Researcher: This site on the bacterial large ribosomal subunit protein uL23 mixes lysines, acidic residues and hydrophobic side chains across helices and loops. How does an antibody Fv cover the greasy parts without stranding the charges?

The target sequence is: MNRPVSEVLVAPVLSEKSVTMKDTQNRYTFKVCSAANKVDIKKAVETLFKVKVDKVRTMNFMGKMHKVGRYEGRRSDWKKAVVTVKAGQKIDLTDLPK

The starting Fv is: VH: QVQLQQSRAELARPGASVKMSCKASGYFFPYPIDQWVKQRPGQALEWIGYIIQVFGYVKNNQKFKDKATLTADKSSSTAYMQLSSLTSDDSAVYYCARFESTDVYWGQGTTLTVSS VL: DIVLTQSPAILSVTPGDSVSLSCRASQSVGTNLHWYQQRSHESPRLLITYANDLMSGIPSRFSGNGSGTDFTLNINSVETEDFGMYFCQQDNPRSSTFGGGTKLEIK

Predicted structure:
């Protein structure tokens, strides 16, 4: 209950698909901390961007295999969230660092 | 429930600096935003700026850019505001407020009196 | 930046009256407008967020409407605890401003 506050939102995801969803569906995609739940993500987005969030969807992704010299390793698993913002509201992603 | 405790009233001389604190207790939200507001007696609220503790990010009202310095200590959940080069116009009540989701929590205010 | 003009500056009423307080923005703020109550010697109290969303624990006699530049706070059947100052606030991503306030006082 008194755990230190952890970072919930890591970065916005700015792909062609996510930008299209932003422009046409008012849905914003973020890379999030893997331990974050939907309630944490909703609160984080509402607090940081001063918007009301209607819906949060989350997706988990497996880290990809890669090589460094003769070593093989898996990159960390990661999580993204698609956040639907109340109609008539917008998030300006250029206002926060990273 | 979050509660904000602000530092005690300050009496200062013109030209001095003061540093006020705003300590949060209770449940922490991952991205606290702490706002600072000035209110002279019988007057409207005046926005000074925000600090986002986790990023060390500060947005200032241009009017207060050279007057107020906002900082925070994440480990103690305390936000600070330093006011410099004090004049009688700086005499006011200063509030901190923390935004969490759609909720806002206000401190009790710190009264600053600047007199010669 | 964005100037919020509240009117009237002072509104004198008798308990039981219904009133409307106006807030006008110098440019569109969409629905990012919030209403606060401040009683004498107290911290501000958020009543309405995002133009028309009533905060938890605020009596239903308070309501808000508007978008863009013109906003209204309504108080149905004013009660004695409602007297005090009322402020509007806009908080766009780059800055925040408060209106000058409306004093609601007993006639």
């Amino acid at each position: 209950m008194n755990r230190p506050v952890s970072e919930v939102l890591v970065a916005p995801v700015l792909s062609e698909k996510s930008v299209t969803m932003k422009d046409t569906q008012n849905r914003y995609t973020f890379k999030v901390c893997s331990a974050a739940n939907k309630v944490d993500i909703k609160k984080a987005v509402e607090t940081l961007f001063k918007v009301k969030v209607d819906k949060v969807r989350t997706m988990n992704f497996m880290g990809k295999m890669h090589k460094v010299g003769r070593y093989e390793g898996r990159r960390s698993d990661w999580k993204k969230a698609v956040v639907t913002v109340k109609a008539g509201q917008k998030i300006d992603l250029t206002d926060l660092p990273k | 429930q979050v509660q904000l405790q602000q530092s005690r009233a300050e009496l200062a001389r013109p030209g001095a600096s003061v540093k006020m604190s705003c300590k949060a207790s209770g449940y922490f939200f991952p991205y606290p935003i702490d706002q600072w507001v000035k209110q002279r007696p019988g007057q409207a609220l005046e926005w000074i700026g925000y600090i986002i503790q986790v990023f060390g990010y500060v947005k200032n009202n241009q009017k207060f850019k050279d007057k107020a310095t906002l900082t925070a200590d994440k480990s103690s959940s305390t936000a600070y505001m330093q006011l410099s080069s004090l004049t009688s116009d700086d005499s006011a009540v200063y509030y901190c407020a923390r935004f969490e989701s759609t909720d806002v929590y206000w401190g009790q205010g710190t009264t600053l009196t600047v007199s010669s | 930046d964005i100037v919020l003009t509240q009117s009237p500056a002072i509104l004198s009423v008798t308990p039981g009256d219904s009133v409307s307080l106006s807030c006008r923005a110098s440019q569109s703020v969409g629905t990012n407008l919030h209403w606060y109550q401040q009683r004498s010697h107290e911290s501000p109290r958020l009543l309405i967020t995002y133009a028309n969303d009533l905060m938890s624990g605020i009596p239903s006699r308070f309501s808000g409407n508007g978008s863009g530049t013109d906003f209204t706070l309504n108080i149905n059947s004013v009660e004695t605890e409602d007297f005090g100052m009322y402020f509007c606030q806009q908080d766009n991503p780059r800055s925040s401003t408060f209106g000058g306030g409306t004093k609601l006082e007993i006639k």

Modeller: We can take it mutation by mutation. Every structure and outcome here is predicted by computation, not measured. HC and LC mark the antibody's heavy and light chains, each numbered sequentially, and the best design so far is the template.

Researcher: Is the LC G30L variant worse at binding than the starting design?

Modeller: No, it's predicted to be better. The starting Fv has no reliable placement on the target, whereas this variant settles with the new CDR-L1 leucine against target K90. Lysine has a long hydrocarbon stem, which probably offers leucine a surface that glycine cannot cover. This becomes the template.

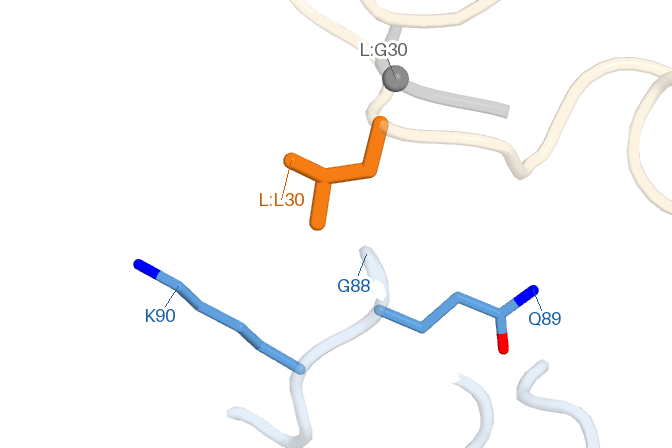
LC G30L beside target G88, Q89 and K90, with the old side chain gray, the new one orange and the target's residues blue. Only one of the repeated predictions is pictured each time, with dashes for its possible hydrogen bonds; the text counts only contacts that most of the models share.

Researcher: If we make HC S101L, do we lose affinity?

Modeller: Yes, predicted affinity falls sharply. This CDR-H3 serine rests against target K43, hydrogen bonds to E46, and uses its backbone to bond to T47. With leucine, no dependable complex emerges. The lost hydroxyl and the added bulk could both be responsible.

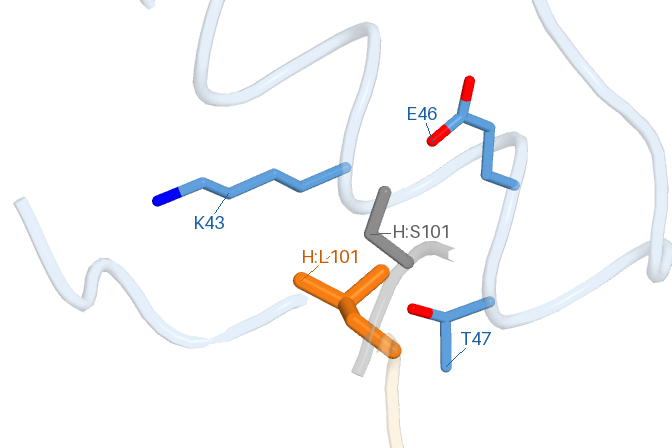
HC S101L with target K43, E46 and T47.

Researcher: Is HC E100D likely to be harmful to binding?

Modeller: Yes, likely very harmful. The glutamate, also in CDR-H3, forms a salt bridge with target K43, and with aspartate the Fv's position becomes uncertain. The charge is unchanged, so I infer that reach matters: aspartate is one methylene shorter.

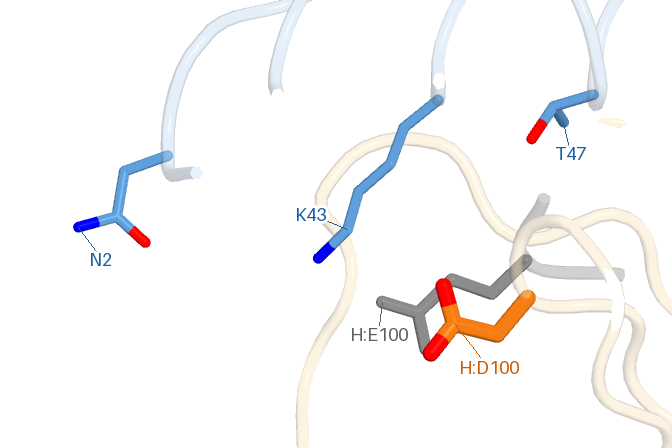
HC E100D with target N2, K43 and T47.

Researcher: Could LC P93L boost binding?

Modeller: No, binding likely stays level. The CDR-L3 proline touches target F49, K50 and D95. Leucine keeps F49 and D95 but gives up K50, and neighbouring LC R94 stops nestling against D95. Either nonpolar side chain seems to serve, and the template keeps proline.

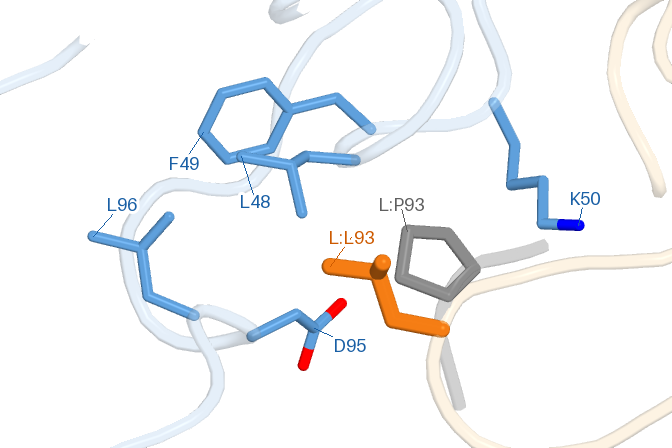
LC P93L with target L48, F49, K50, D95 and L96.

Researcher: Does HC I33W + LC L30Y bind worse than the template?

Modeller: Yes, it's predicted to be worse. In the template, HC I33 of CDR-H1 lies against target T47 and LC L30 against K90, but the variant has no trustworthy docking. Aromatic rings may be too bulky for these spots, though either mutation alone could account for the loss.

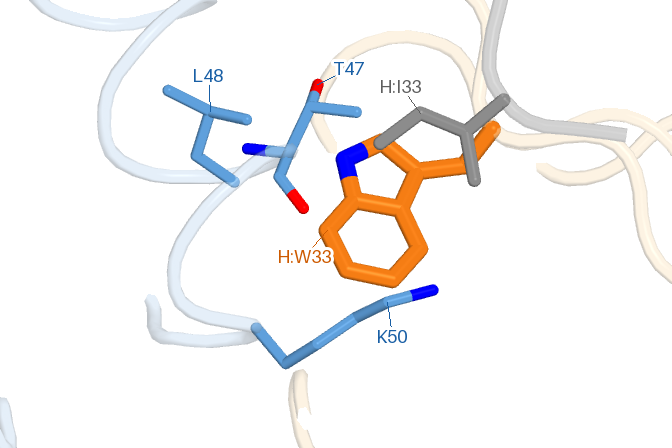
HC I33W near target T47, L48 and K50, with the variant laid onto the earlier design's pose.

Researcher: Do we lose affinity with HC S101Q?

Modeller: Yes, the predicted loss is large. Serine's arrangement with target K43, E46 and T47 gives way to an unresolved binding mode. Glutamine can donate hydrogen bonds, yet it fares badly just as leucine does, which suggests that polarity is not enough and the space is tight.

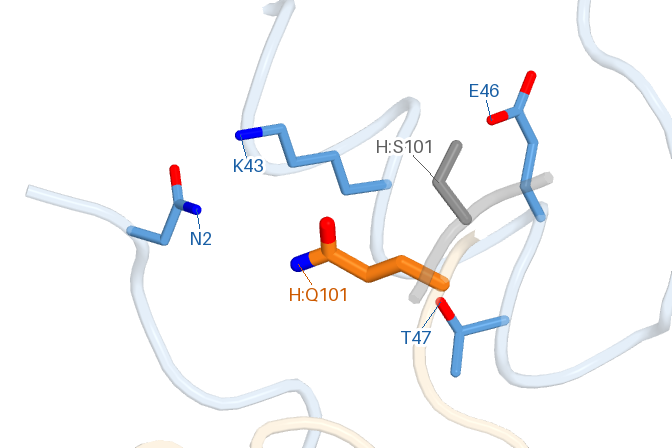
HC S101Q with target N2, K43, E46 and T47.

Researcher: Is LC N32L likely to hurt binding?

Modeller: Yes, it likely hurts a great deal. This CDR-L1 asparagine hydrogen bonds to the backbone of target K50, and the leucine variant cannot be placed with confidence. Leucine is similar in size but has no amide, so it may put a nonpolar group against backbone that needs a polar partner or water.

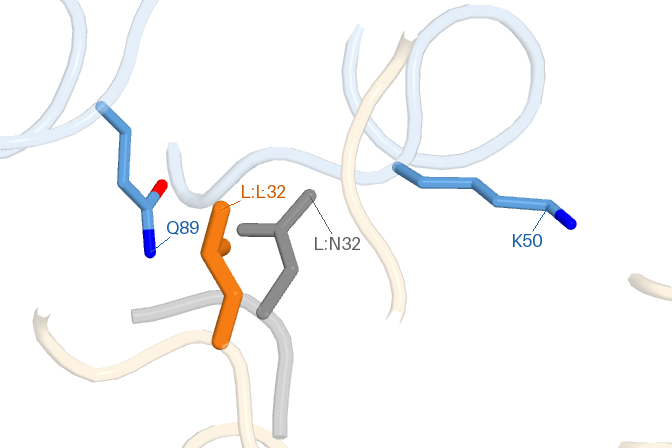
LC N32L with target K50 and Q89.

Researcher: Might LC D53W strengthen binding?

Modeller: No, it likely weakens it severely. The CDR-L2 aspartate makes salt bridges with target K52 and K86, while tryptophan leaves the complex ill-defined. A large neutral ring cannot balance those lysines and may crowd them too.

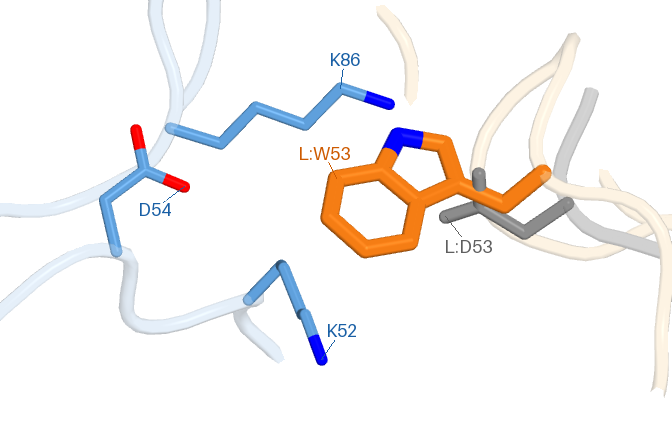
LC D53W with target K52, D54 and K86.

Researcher: Is the LC R94P variant a poorer binder than the template?

Modeller: Yes, it's expected to be poorer. This CDR-L3 arginine pairs with target D92 and D95, lies along D95 and hydrogen bonds to T94. With proline there is no convincing fit. It removes the positive charge facing that acidic patch and could also distort the loop.

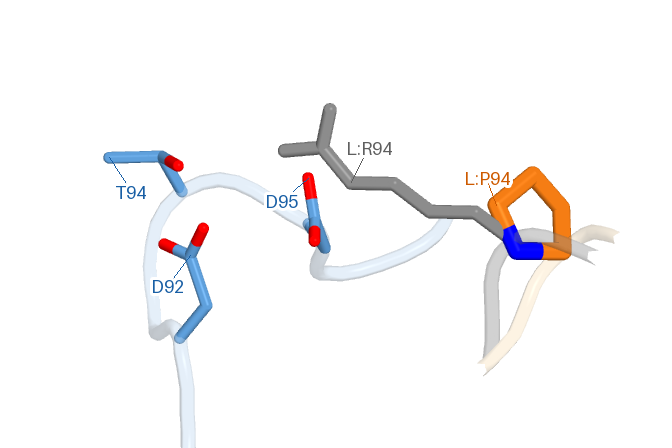
LC R94P with target D92, T94 and D95.

Researcher: If we make HC T102R, does affinity drop?

Modeller: Yes, in the prediction it drops steeply. The CDR-H3 threonine only grazes target E46, and the arginine variant finds no settled position. So faint a contact doesn't explain the loss. Arginine may simply be too large here, even with a glutamate nearby to attract it.

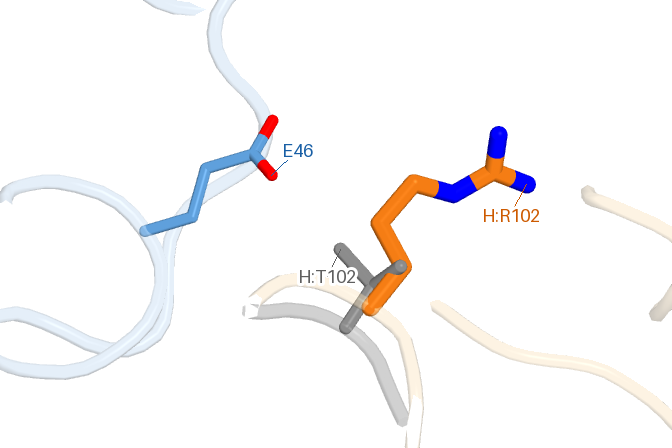
HC T102R with target E46.

Researcher: Is HC F29L + LC D53E likely to harm binding?

Modeller: Yes, the likely harm is severe. In the template, HC F29 of CDR-H1 just brushes target N2, while LC D53 pairs with K52 and K86. The variant's docking is unreliable. I suspect that the longer glutamate misplaces the charge, but the phenylalanine might also support its own loop, and the effects can't be separated.

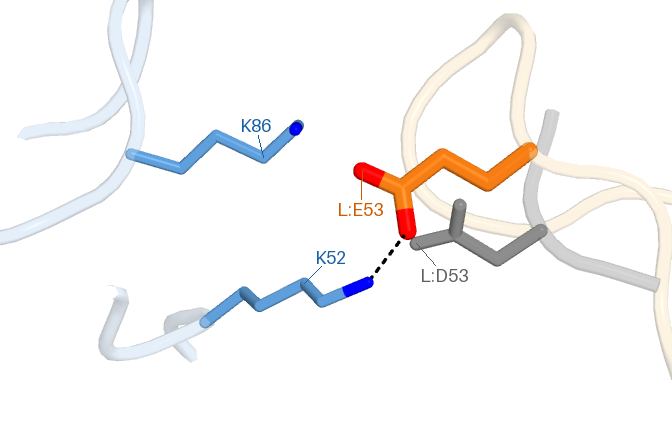
LC D53E with target K52 and K86.

Researcher: Could HC P32Y improve binding?

Modeller: Yes, it likely does. The CDR-H1 proline has no consistent contact with the target, and tyrosine only skims target T47. Elsewhere, HC F99 comes to rest against T47, while LC N32 loses its bond to the K50 backbone, so that bond is evidently dispensable here. The benefit may be indirect, through a reshaped loop or better seating of CDR-H3. This variant is the new template.

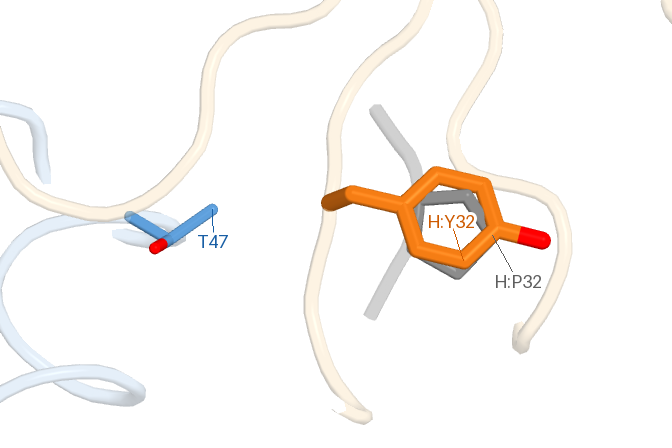
HC P32Y with target T47.

Researcher: Is HC F55W + LC D91E worse at binding than that template?

Modeller: Yes, it's modelled as worse. In CDR-H2, HC F55 touches target L48, and tryptophan extends that to L96 and P97. In CDR-L3, glutamate keeps the packing and salt bridge that LC D91 makes with target K50. However, HC Y31 loses its hydrogen bond to the backbone of target L9. One of the larger side chains may shift the fit, so wider contact need not mean a better interface.

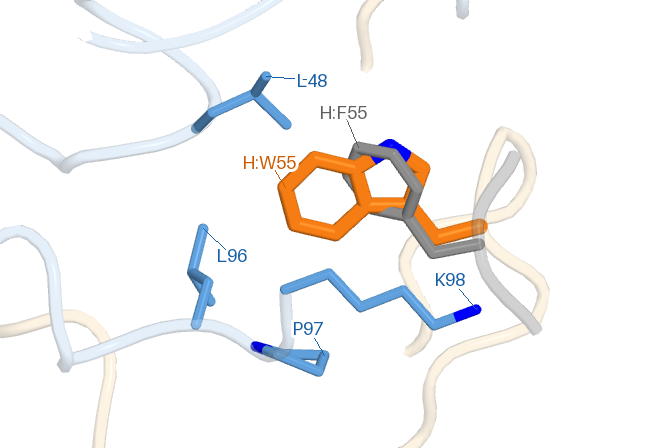
HC F55W with target L48, L96, P97 and K98.

Researcher: Does HC S101D cost us affinity?

Modeller: Yes, the predicted cost is heavy. Serine still sits among target K43, E46 and T47 in the template, and aspartate yields no credible complex. Its charge could repel E46. With leucine and glutamine also faring badly, the simplest reading is that this position needs something as small as serine, probably with its hydroxyl.

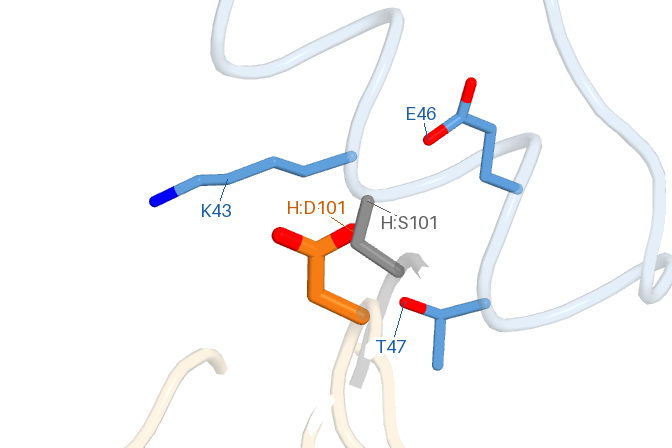
HC S101D with target K43, E46 and T47.

Researcher: Is HC Y57L + LC Y50E likely to be harmful?

Modeller: Yes, likely very harmful. HC Y57 in CDR-H2 leans on target P97. LC Y50 in CDR-L2 hydrogen bonds to the backbone of target K50 and V51 and lies across those residues, K52 and Q89. The variant has no clear binding mode. Glutamate suits lysines in charge but cannot replace a broad ring, so I suspect LC Y50E, although it isn't tested alone.

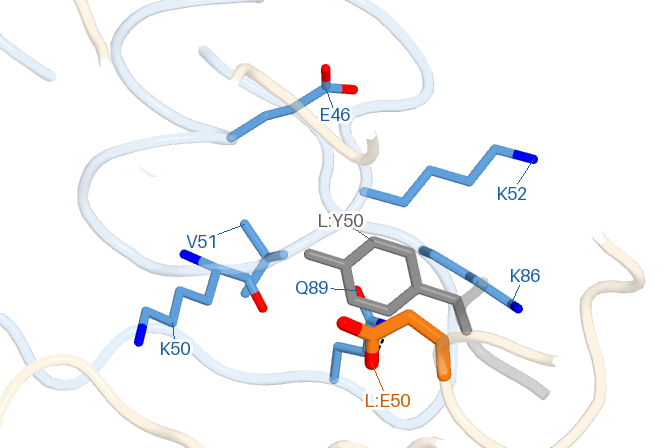
LC Y50E with target E46, K50, V51, K52, K86 and Q89.

Researcher: Could LC T31I boost binding?

Modeller: No, binding likely stays about the same. The CDR-L1 threonine hydrogen bonds to target Q89, whereas isoleucine presses against K86 and Q89. Meanwhile, LC N32 picks up hydrogen bonds to Q89 and the K50 backbone. The new contacts seem to offset the lost one, and the template keeps threonine.

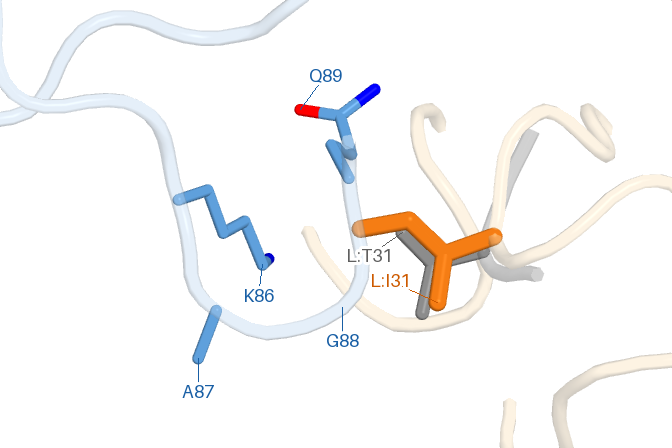
LC T31I with target K86, A87, G88 and Q89.

Researcher: Is the HC Y31L + HC Y57N variant worse at binding than the template?

Modeller: No, it's predicted to be better. In CDR-H1, HC Y31 touches target V8, A44 and L48 and bonds to the L9 backbone. Leucine gives up V8 and L9, keeps A44 and L48, and adds V5 and T47. HC N57 only brushes P97, where tyrosine made firmer contact.

Around them, HC F29 gains contact with target V5, HC F55 reaches S6, and the salt bridge from HC E100 to K43, absent in the template, returns. LC D53 loses its packing against K52 but keeps the salt bridge. Smaller side chains may let the heavy chain sit closer to the helices, though neither mutation can take the credit alone. Both are kept.

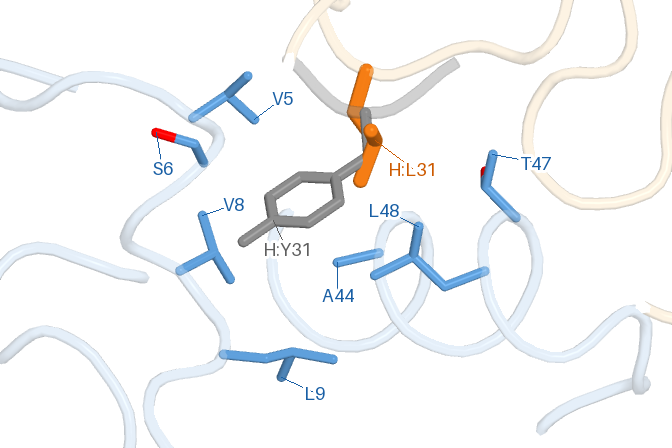
HC Y31L with target V5, S6, V8, L9, A44, T47 and L48.

Researcher: Which design comes out best overall?

Modeller: That one, carrying LC G30L + HC Y31L + HC P32Y + HC Y57N. It is predicted to bind far better than the starting Fv, although confidence in its interface is only moderate.

Its sequence is: VH: QVQLQQSRAELARPGASVKMSCKASGYFFPLYIDQWVKQRPGQALEWIGYIIQVFGNVKNNQKFKDKATLTADKSSSTAYMQLSSLTSDDSAVYYCARFESTDVYWGQGTTLTVSS VL: DIVLTQSPAILSVTPGDSVSLSCRASQSVLTNLHWYQQRSHESPRLLITYANDLMSGIPSRFSGNGSGTDFTLNINSVETEDFGMYFCQQDNPRSSTFGGGTKLEIK

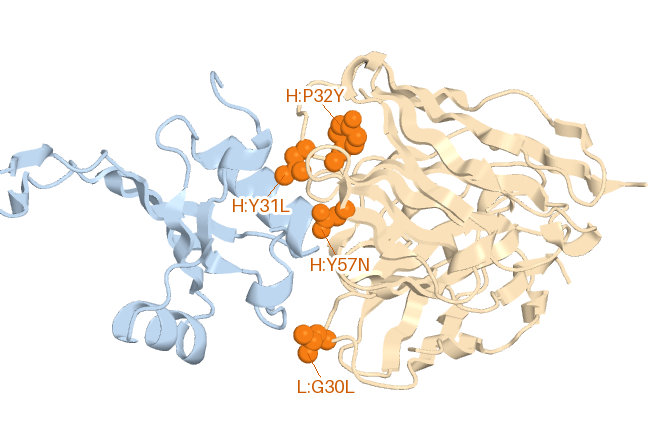
The whole final complex, with the target pale blue, the binder pale orange and the side chains that differ from the start as orange spheres.

Researcher: So what does this target want from a binder?

Modeller: The predictions favor nonpolar cover for the helical patch around target V5, A44, T47 and L48, supplied by HC F29, P30, L31, I33, I52, V54, F55 and F99. They also favor tyrosine at HC 32, despite its faint contact, and leucine at LC 30 against target K90.

The polar positions look exacting. The predictions favor glutamate at HC 100 for target K43, a small serine at HC 101 for E46 and T47, and a compact threonine at HC 102. On the light chain, the favored design has Y50 spread across the target's K50 to K52 loop, D53 facing target K52 and K86, D91 facing target K50, and R94 facing target D92 and D95. LC 31 and LC 93 are more forgiving, accepting isoleucine and leucine respectively without predicted gain.

They argue against enlarging HC 101 or HC 102, shortening HC E100, putting leucine at LC 32, or removing the charged side chains at LC 53 and LC 94. Larger aromatics and longer acids also deserve caution, though some of that evidence comes from paired mutations.